# Side-chain requirements at a nanobody interface with an archaeal DUF424 protein

A protein surface built largely from β-strands poses a double chemical problem. Its exposed aromatic and aliphatic side chains need a close-fitting cover, while any polar group buried with them needs a partner to replace water. The target here, a DUF424 domain-containing protein from Archaea, presents such a surface to a 121-residue nanobody.

Target sequence: MPAPSPKWRRMDHKGFSVRTAAFQGRVLVNICDEELVGKVVEEGKLKVHLSKEFYSGEVVEKGEALRLIRTCSVVNLAGERSVSLAVENEIGTPEAIREIEDVPFLMIYKFSG

Starting nanobody: QVQLVESGGGLVQAGGSLRLSCAASGRTFLINLMGWFRQAPGKEREFVAVVAWADGRTDYAHSVKGRFTISRDNAKNTVYLQMNSLKPEDTAVYYCAVIALPSDGGLEPYWGQGTQVTVSS

A model of the two together, with the target as the first chain:
């Protein structure tokens, strides 16, 4: 049995920063591993800034993040924990995952009929 | 940083067909979704069709399903809209839209300048 963890050793339980928007009657959400907000990743000429302006929001627990992944029309995921949450629950297309400097990104569009 | 160039609009008789094209260019970016919206005079911009870049799945507004077909050419970063059985109510400015991996972090699409489609009776 592991010893009781100090506060700093619970980083695996970090939450998810979520930011929502409405676009033409649809709900869109950015969900980002909270520890990545502010990070810049680059590959060649591609630069992705996980800026506070667009990625900082309410920090939620895994259950609320998953609820948003299931219900929002467009879901933009940044980070291993966020992308894994969707993939582990069979939401989204793993072939659409893109990695930049070891940070995975996935966008999920909810197709209708 | 992303430029979208639409082409293929014009004047056509009801029942006719048009094919729209939209080419994306600019800085290196990761396209996730590419599609079409339209705006008739005095109305809100409305969704027409979208294609998912990775797997090619498509979605359509109810009003165009069965008449319009969206397709892609990933090598050219280009999407097409084949519009058949056109009706006067399809008259609008058609805008290309791209949702790409945000380099500055927005949920809103990049938009083209639009191409006019006019369907006469």
């Amino acid at each position: 049995m592991p010893a009781p963890s100090p506060k700093w050793r619970r980083m695996d339980h970090k939450g998810f920063s979520v930011r929502t928007a409405a676009f033409q009657g649809r709900v869109l959400v950015n969900i980002c591993d909270e520890e990545l907000v502010g990070k810049v990743v680059e590959e060649g000429k591609l630069k992705v800034h996980l800026s506070k302006e667009f990625y900082s929001g309410e920090v939620v627990e895994k259950g609320e993040a998953l609820r948003l992944i299931r219900t929002c029309s467009v879901v933009n995921l940044a980070g291993e924990r966020s992308v894994s949450l969707a993939v582990e629950n069979e939401i989204g297309t793993p072939e659409a995952i893109r990695e930049i400097e070891d940070v995975p990104f996935l966008m999920i569009y909810k197709f209708s009929g | 940083q992303v430029q979208l160039v639409e082409s293929g609009g014009g004047l056509v008789q009801a029942g006719g067909s048009l094919r729209l094209s939209c080419a994306a260019s600019g800085r290196t970016f990761l396209i996730n979704l590419m599609g079409w919206f339209r705006q008739a005079p005095g109305k809100e911009r409305e969704f027409v069709a979208v294609v998912a870049w990775a797997d090619g799945r498509t979605d359509y507004a109810h009003s165009v399903k069965g008449r319009f077909t969206i397709s892609r050419d990933n090598a050219k970063n280009t999407v097409y809209l084949q519009m058949n059985s056109l009706k006067p109510e399809d008259t609008a400015v058609y805008y290309c839209a791209v949702i790409a991996l945000p380099s500055d972090g927005g949920l809103e699409p990049y938009w083209g300048q639009g191409t006019q489609v006019t369907v006469s009776s």

All structures and binding effects described here are computed, and none is measured in the laboratory. Numbering runs sequentially along each chain and follows no antibody scheme. Target residues are always labelled as such, and all others belong to the binder. Each step mutates the incumbent, the best design so far.

## CDR3 and its neighbours

Step 1 makes P102R in CDR3, where the proline only grazes target V48, H49 and Y55. Predicted binding goes up, and the variant becomes the incumbent. R102 itself makes little contact, but D104 now packs against target F54, the G105 backbone bonds to target Y55, and V50 meets target F111. D59 loses target Y109, and L107 stops packing on target N30. Removing the proline's constraint probably lets the loop settle differently.

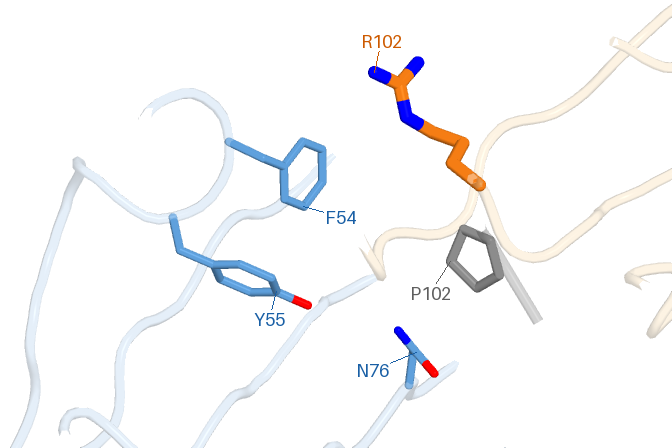
P102R beside target F54, Y55 and N76, with the old side chain gray, the new one orange and target residues blue. Throughout, dashed lines are the polar contacts of just the one model drawn; the text goes by what most predictions agree on, which may be fewer bonds.

Step 2 introduces G105I at a glycine whose backbone hydrogen-bonds to target Y55 and N76. The mutation is predicted to strongly disfavor complex formation. No reliable bound structure emerges, but a β-branched side chain plausibly lacks the room or backbone freedom that glycine has here.

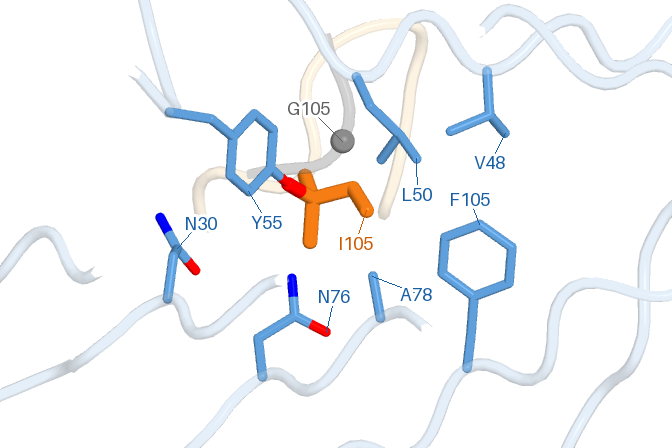
G105I among target N30, V48, Y55, N76 and F105.

Step 3 combines N32S and L33K in CDR1 with L107I in CDR3. N32 rests on target M107 and L33 on target Y109 and F111, while L107 contacts target N76 and M107 and bonds through its backbone to target N30. The variant is expected to lose much of its affinity, and it cannot be placed on the target with confidence. Burying a lysine's charge is a plausible cost, although the effects of the three mutations cannot be separated.

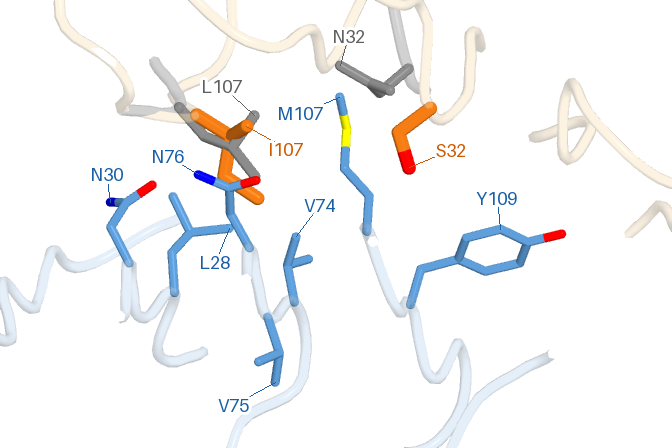
L107I and N32S with target L28, N30, N76, M107 and Y109.

Step 4 tests G105E, again replacing the glycine that bonds to target Y55 and N76. In this model, the mutation appears to leave the nanobody worse at binding. E105 packs on target F54 in place of those bonds, D104 loses that ring, and the S103 backbone no longer pairs with target H49. Together with G105I, this suggests that the loop's fit depends on glycine.

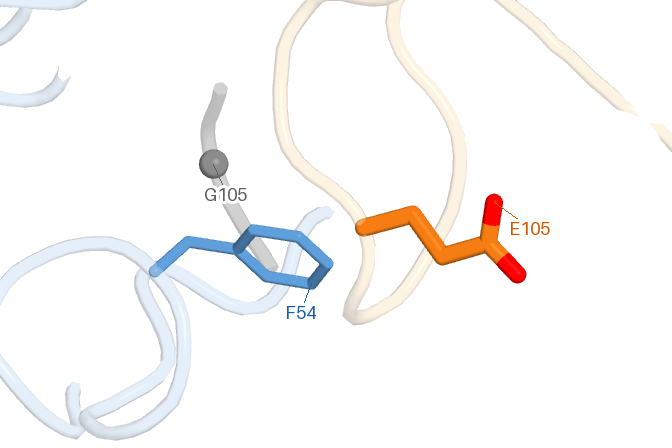
G105E near target F54, with the old binder laid onto the new pose.

Step 5 makes G106L at the next glycine, which lightly touches target N30, F54, Y55 and N76. The computation predicts weaker binding. The leucine reaches target F54 and T28 gains target L46, but the G105 backbone loses its bond to target N76. The added bulk probably displaces the neighbouring backbone.

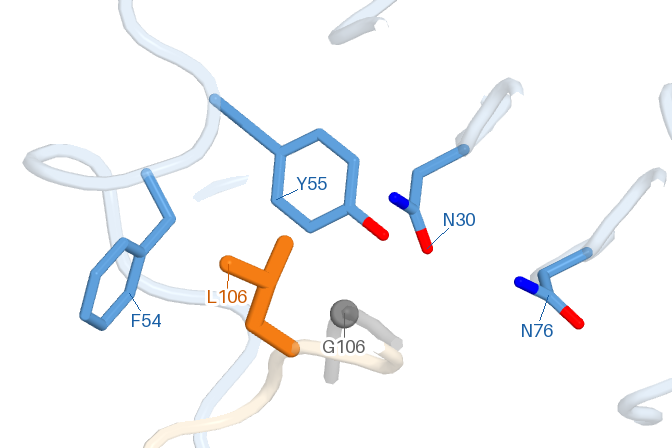
G106L with target N30, F54, Y55 and N76.

Step 6 builds L101I from the incumbent, in which this CDR3 leucine just brushes target N76. The variant is the weaker predicted binder. I101 finds no lasting contact, and the backbone bonds from G105 to target N76 and from L107 to target N30 disappear. Branching closer to the main chain may distort the loop even though side-chain volume is unchanged.

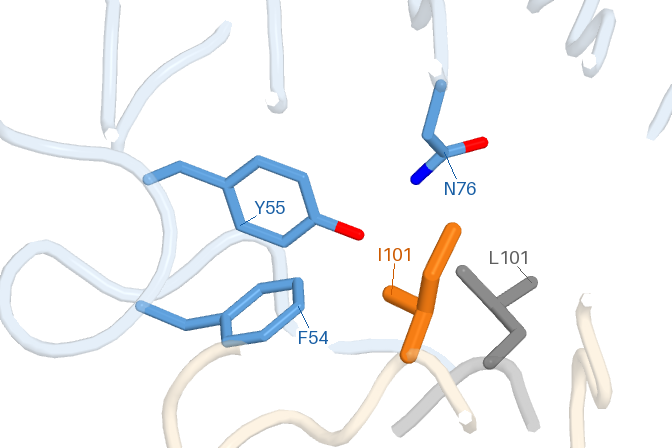
L101I near target F54, Y55 and N76.

Step 7 joins V50Y in CDR2 with S103E and D104F in CDR3. V50 lies against target F111, S103 pairs with the backbone of target H49, and D104 rests on target F54. Predicted binding drops sharply, and no dependable complex is obtained. Either new aromatic ring could crowd the interface, but no single mutation can be blamed.

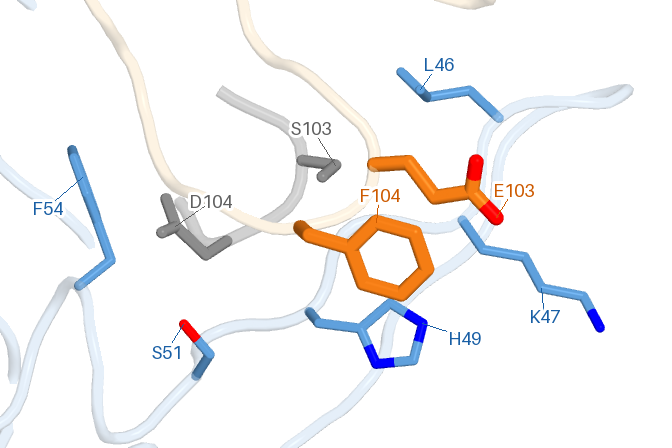
D104F and S103E with target K47, H49, S51 and F54.

Step 8 places G106Y at the glycine that skims target N30, F54, Y55 and N76. The model indicates that this likely disfavors complex formation. The tyrosine packs against target N30 and F54, yet G105 again loses its bond to target N76. As with leucine, new packing seems insufficient to repay a disturbed backbone.

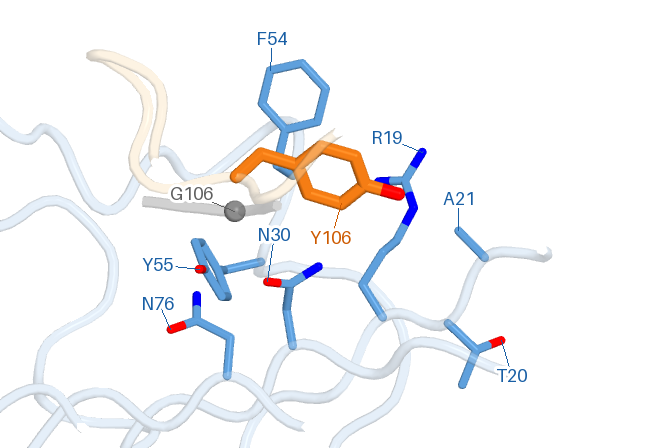
G106Y among target R19, N30, F54, Y55 and N76.

## The target strand edge and the CDR2 contact

Step 9 makes S103G, removing the side chain of a residue that pairs backbone to backbone with target H49. The variant is expected to keep about the affinity of the incumbent, which stays in place. The pairing survives, although V50 loses target F111. The serine side chain therefore seems to contribute little.

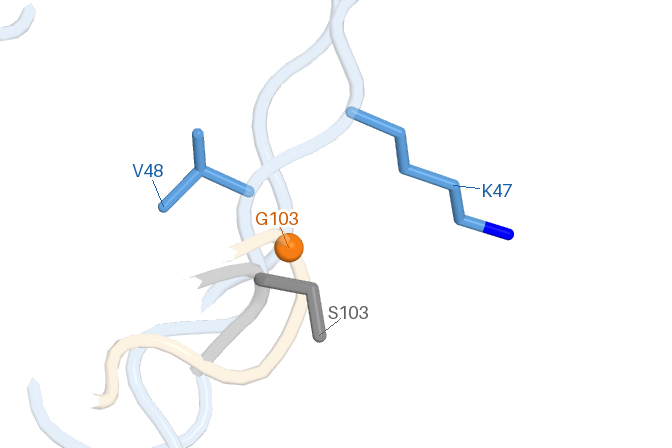
S103G beside target K47 and V48.

Step 10 combines A52G in CDR2 with S103E and D104S. A52 contacts target F111, S103 pairs with target H49, and D104 lies on target F54. In this model, the set appears to leave the nanobody better at binding, and all three mutations join P102R in the incumbent. E103 and S104 preserve the earlier contacts, while the G52 backbone bonds to target Y109 and R57 gains hydrogen bonds and packing there. Losing the methyl group may let CDR2 approach more closely, but A52G is not tested alone.

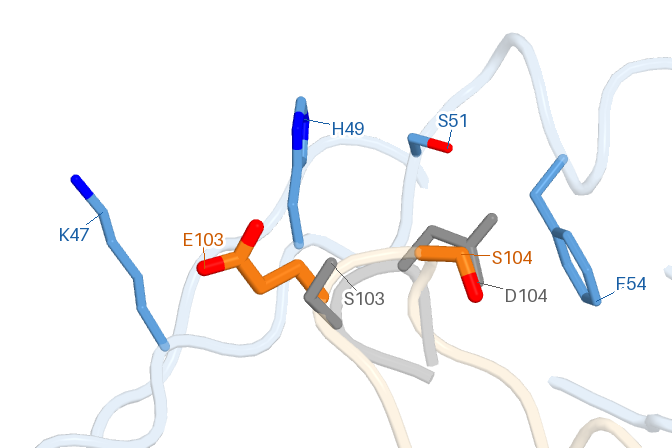
D104S and S103E with target K47, H49, S51 and F54.

Step 11 alters each CDR with T28Y, D55H and L101E. In the incumbent, T28 packs against target K45 and L46, D55 grazes target A96 and Y109, and L101 covers target V48 and F105. The combination is predicted to weaken binding. H55 reaches target E95 and A96, but Y28 has no stable partner and E101 makes only glancing contacts. L30 also loses target L46 and R98, and G105 its bond to target Y55. A carboxylate on a hydrophobic patch is one possible cause among several.

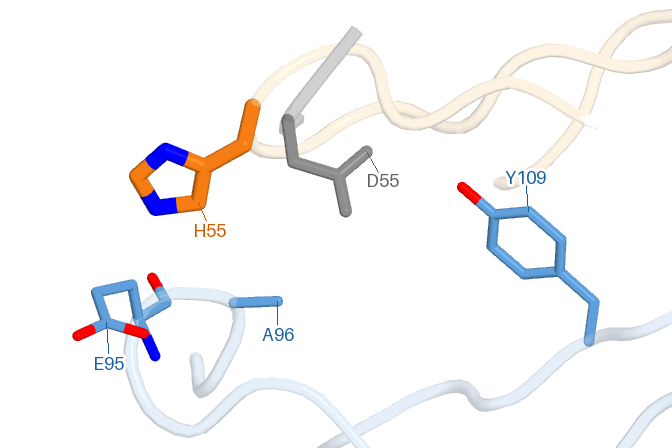
D55H with target E95, A96 and Y109.

Step 12 trims a CDR3 side chain with I99V, where isoleucine touches target F23, L28 and V74. Compared with the incumbent, the variant is the weaker binder in the model. Valine retains only target F23, which suggests that the extra carbon is needed to span this hydrophobic patch.

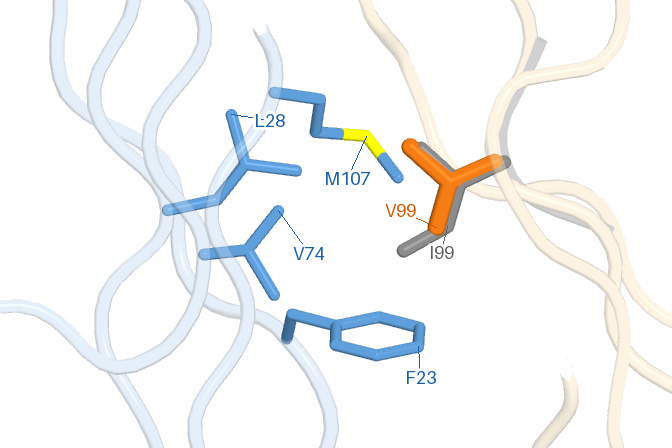
I99V with target F23, L28, V74 and M107.

Step 13 makes D55G in CDR2, where the aspartate has only marginal contact with target A96 and Y109. Predicted binding goes up, and D55G is carried forward. G55 has no persistent contact of its own. Elsewhere, I31 gains target F105, L33 trades target F111 for target V74, and the S104 backbone bonds to target S51, while N32 loses target M107 and I99 loses target V74. Local contacts do not explain the gain, though glycine may relax the turn.

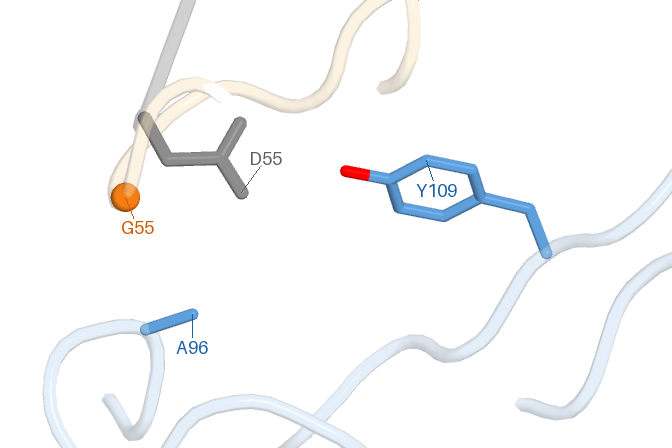
D55G near target A96 and Y109.

Step 14 brings together V51S, E103Y and S104A. V51 in CDR2 brushes target Y109, E103 pairs with target H49, and S104 bonds to target S51 while resting on target F54. The set is predicted to strongly disfavor complex formation. Y103 adds packing on target K47 and H49, A104 adds backbone pairing with target S51, and A54 loses target A96. These contacts do not account for so large a decline. An unseen cost may come from placing serine at position 51, which usually faces the nanobody core.

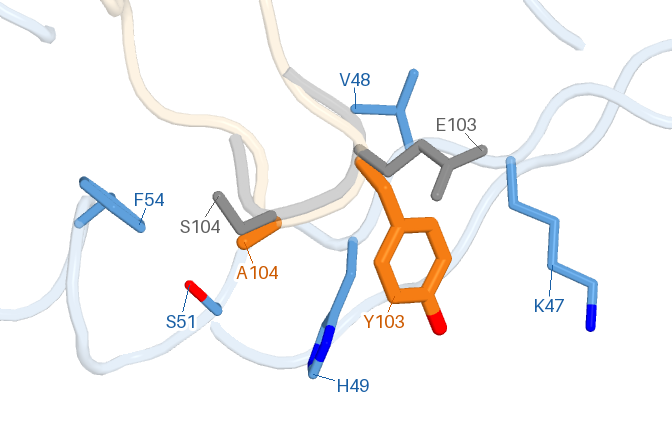
S104A and E103Y with target K47, H49, S51 and F54.

Step 15 combines the reversion G55D with E103V and S104L. G55 makes no regular contact, E103 pairs with target H49, and S104 engages target S51 and F54. The variant is expected to lose affinity. V103 and L104 keep those interactions, and D55 packs on target A96 and bonds to target Y109. Other packing shifts, with I31 leaving target F105 and L33 leaving target V74, and G105 loses a backbone bond to target N30. Undoing D55G may contribute, but its share is unresolved.

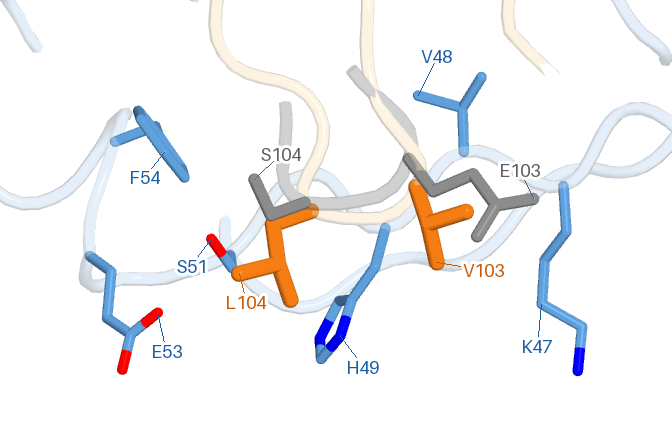
S104L and E103V with target K47, H49, S51, E53 and F54.

Step 16 isolates E103V at the residue paired with target H49. In this model, the mutation appears to leave the nanobody worse at binding. Valine keeps the pairing and adds packing on target K47, so lost contacts are not the explanation. Glutamate may offer a loose attraction to that lysine, although no salt bridge is seen, or valine may suit the loop less well.

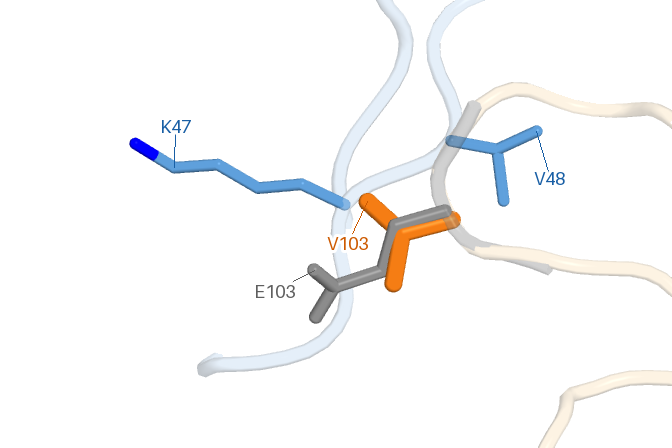
E103V beside target K47 and V48.

## The hydrophobic patches under CDR1 and CDR3

Step 17 introduces L30R in CDR1, where leucine lies against target L46. The computation predicts much weaker binding. R30 forms a salt bridge with target E43 but also approaches the like charge of target R98. Among other shifts, both I31 and L101 lose target F105. Repulsion and lost hydrophobic packing probably outweigh the new ion pair.

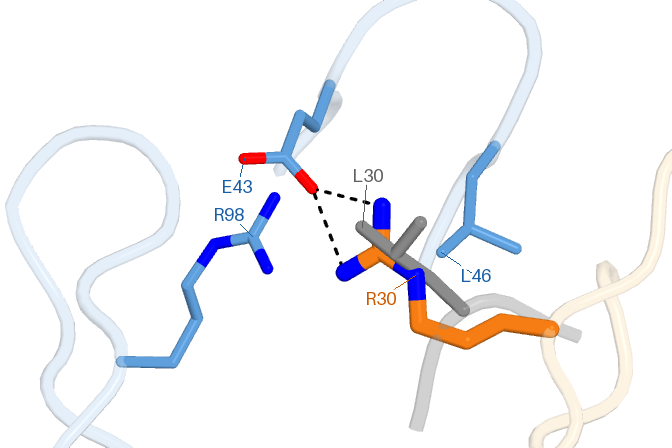
L30R with target E43, L46 and R98, with the old binder laid onto the new pose.

Step 18 builds V51L, I99R and G106L into the incumbent. V51 grazes target Y109, I99 packs against target F23, and G106 skims target N30 and F54. The variant is by far the weaker predicted binder, with no trustworthy bound arrangement. Arginine on a hydrophobic patch is a likely liability, and G106L is unfavorable by itself in step 5, but the loss cannot be apportioned.

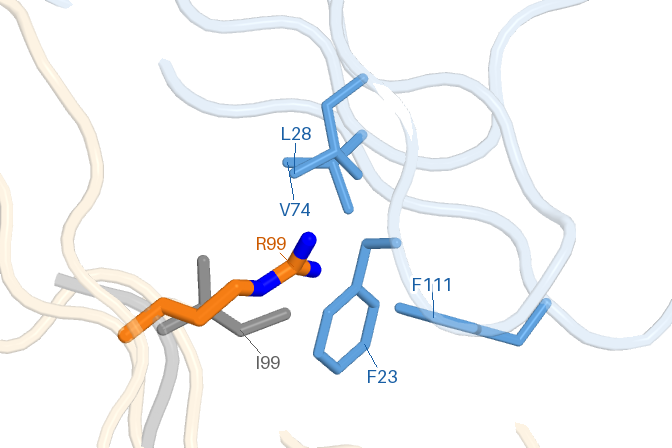
I99R with target F23, L28, V74 and F111, with the variant laid onto the earlier design's pose.

## The interface as a whole

The best design is the incumbent from step 13, which carries A52G, D55G, P102R, S103E and D104S. It is predicted to bind far better than the starting nanobody, and its interface is modelled with confidence.

Final sequence: QVQLVESGGGLVQAGGSLRLSCAASGRTFLINLMGWFRQAPGKEREFVAVVGWAGGRTDYAHSVKGRFTISRDNAKNTVYLQMNSLKPEDTAVYYCAVIALRESGGLEPYWGQGTQVTVSS

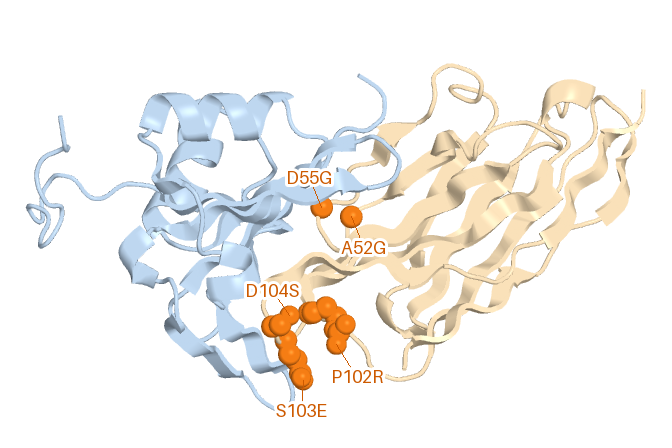
The final complex, with the target pale blue, the binder pale orange and the side chains that differ from the start as orange spheres.

The predictions favor a hydrophobic cover over the target's strands. L30 meets target L46, I31 and L101 share target F105, L33 spans target V74, M107 and Y109, and L107 lies on target L28. I99, P109 and framework F37 and W111 surround target F23, while F37, F47 and V50 contact target F111. Shape appears to matter as well as hydrophobicity, since isoleucine is preferred to valine at 99 and leucine to isoleucine at 101.

The polar contacts rely largely on the binder's backbone. In CDR3, residues 103 to 105 bond to target H49, S51, Y55 and N30. The favored loop has glycines at 105 and 106, arginine over proline at 102, and glutamate over valine at 103. In CDR2, G52 and R57 bond to target Y109, D59 bonds to target F111 and S112, and glycine is preferred to aspartate at 55. The small residues at 52 and 104 have support only as part of a combination.

The predictions argue against bulk at 105 or 106 and against arginine at 30. Less directly, because those mutations come in groups, they also discourage charges at 33, 99 and 101. Added side-chain contact is not favored here when it costs the backbone hydrogen bonds of CDR3.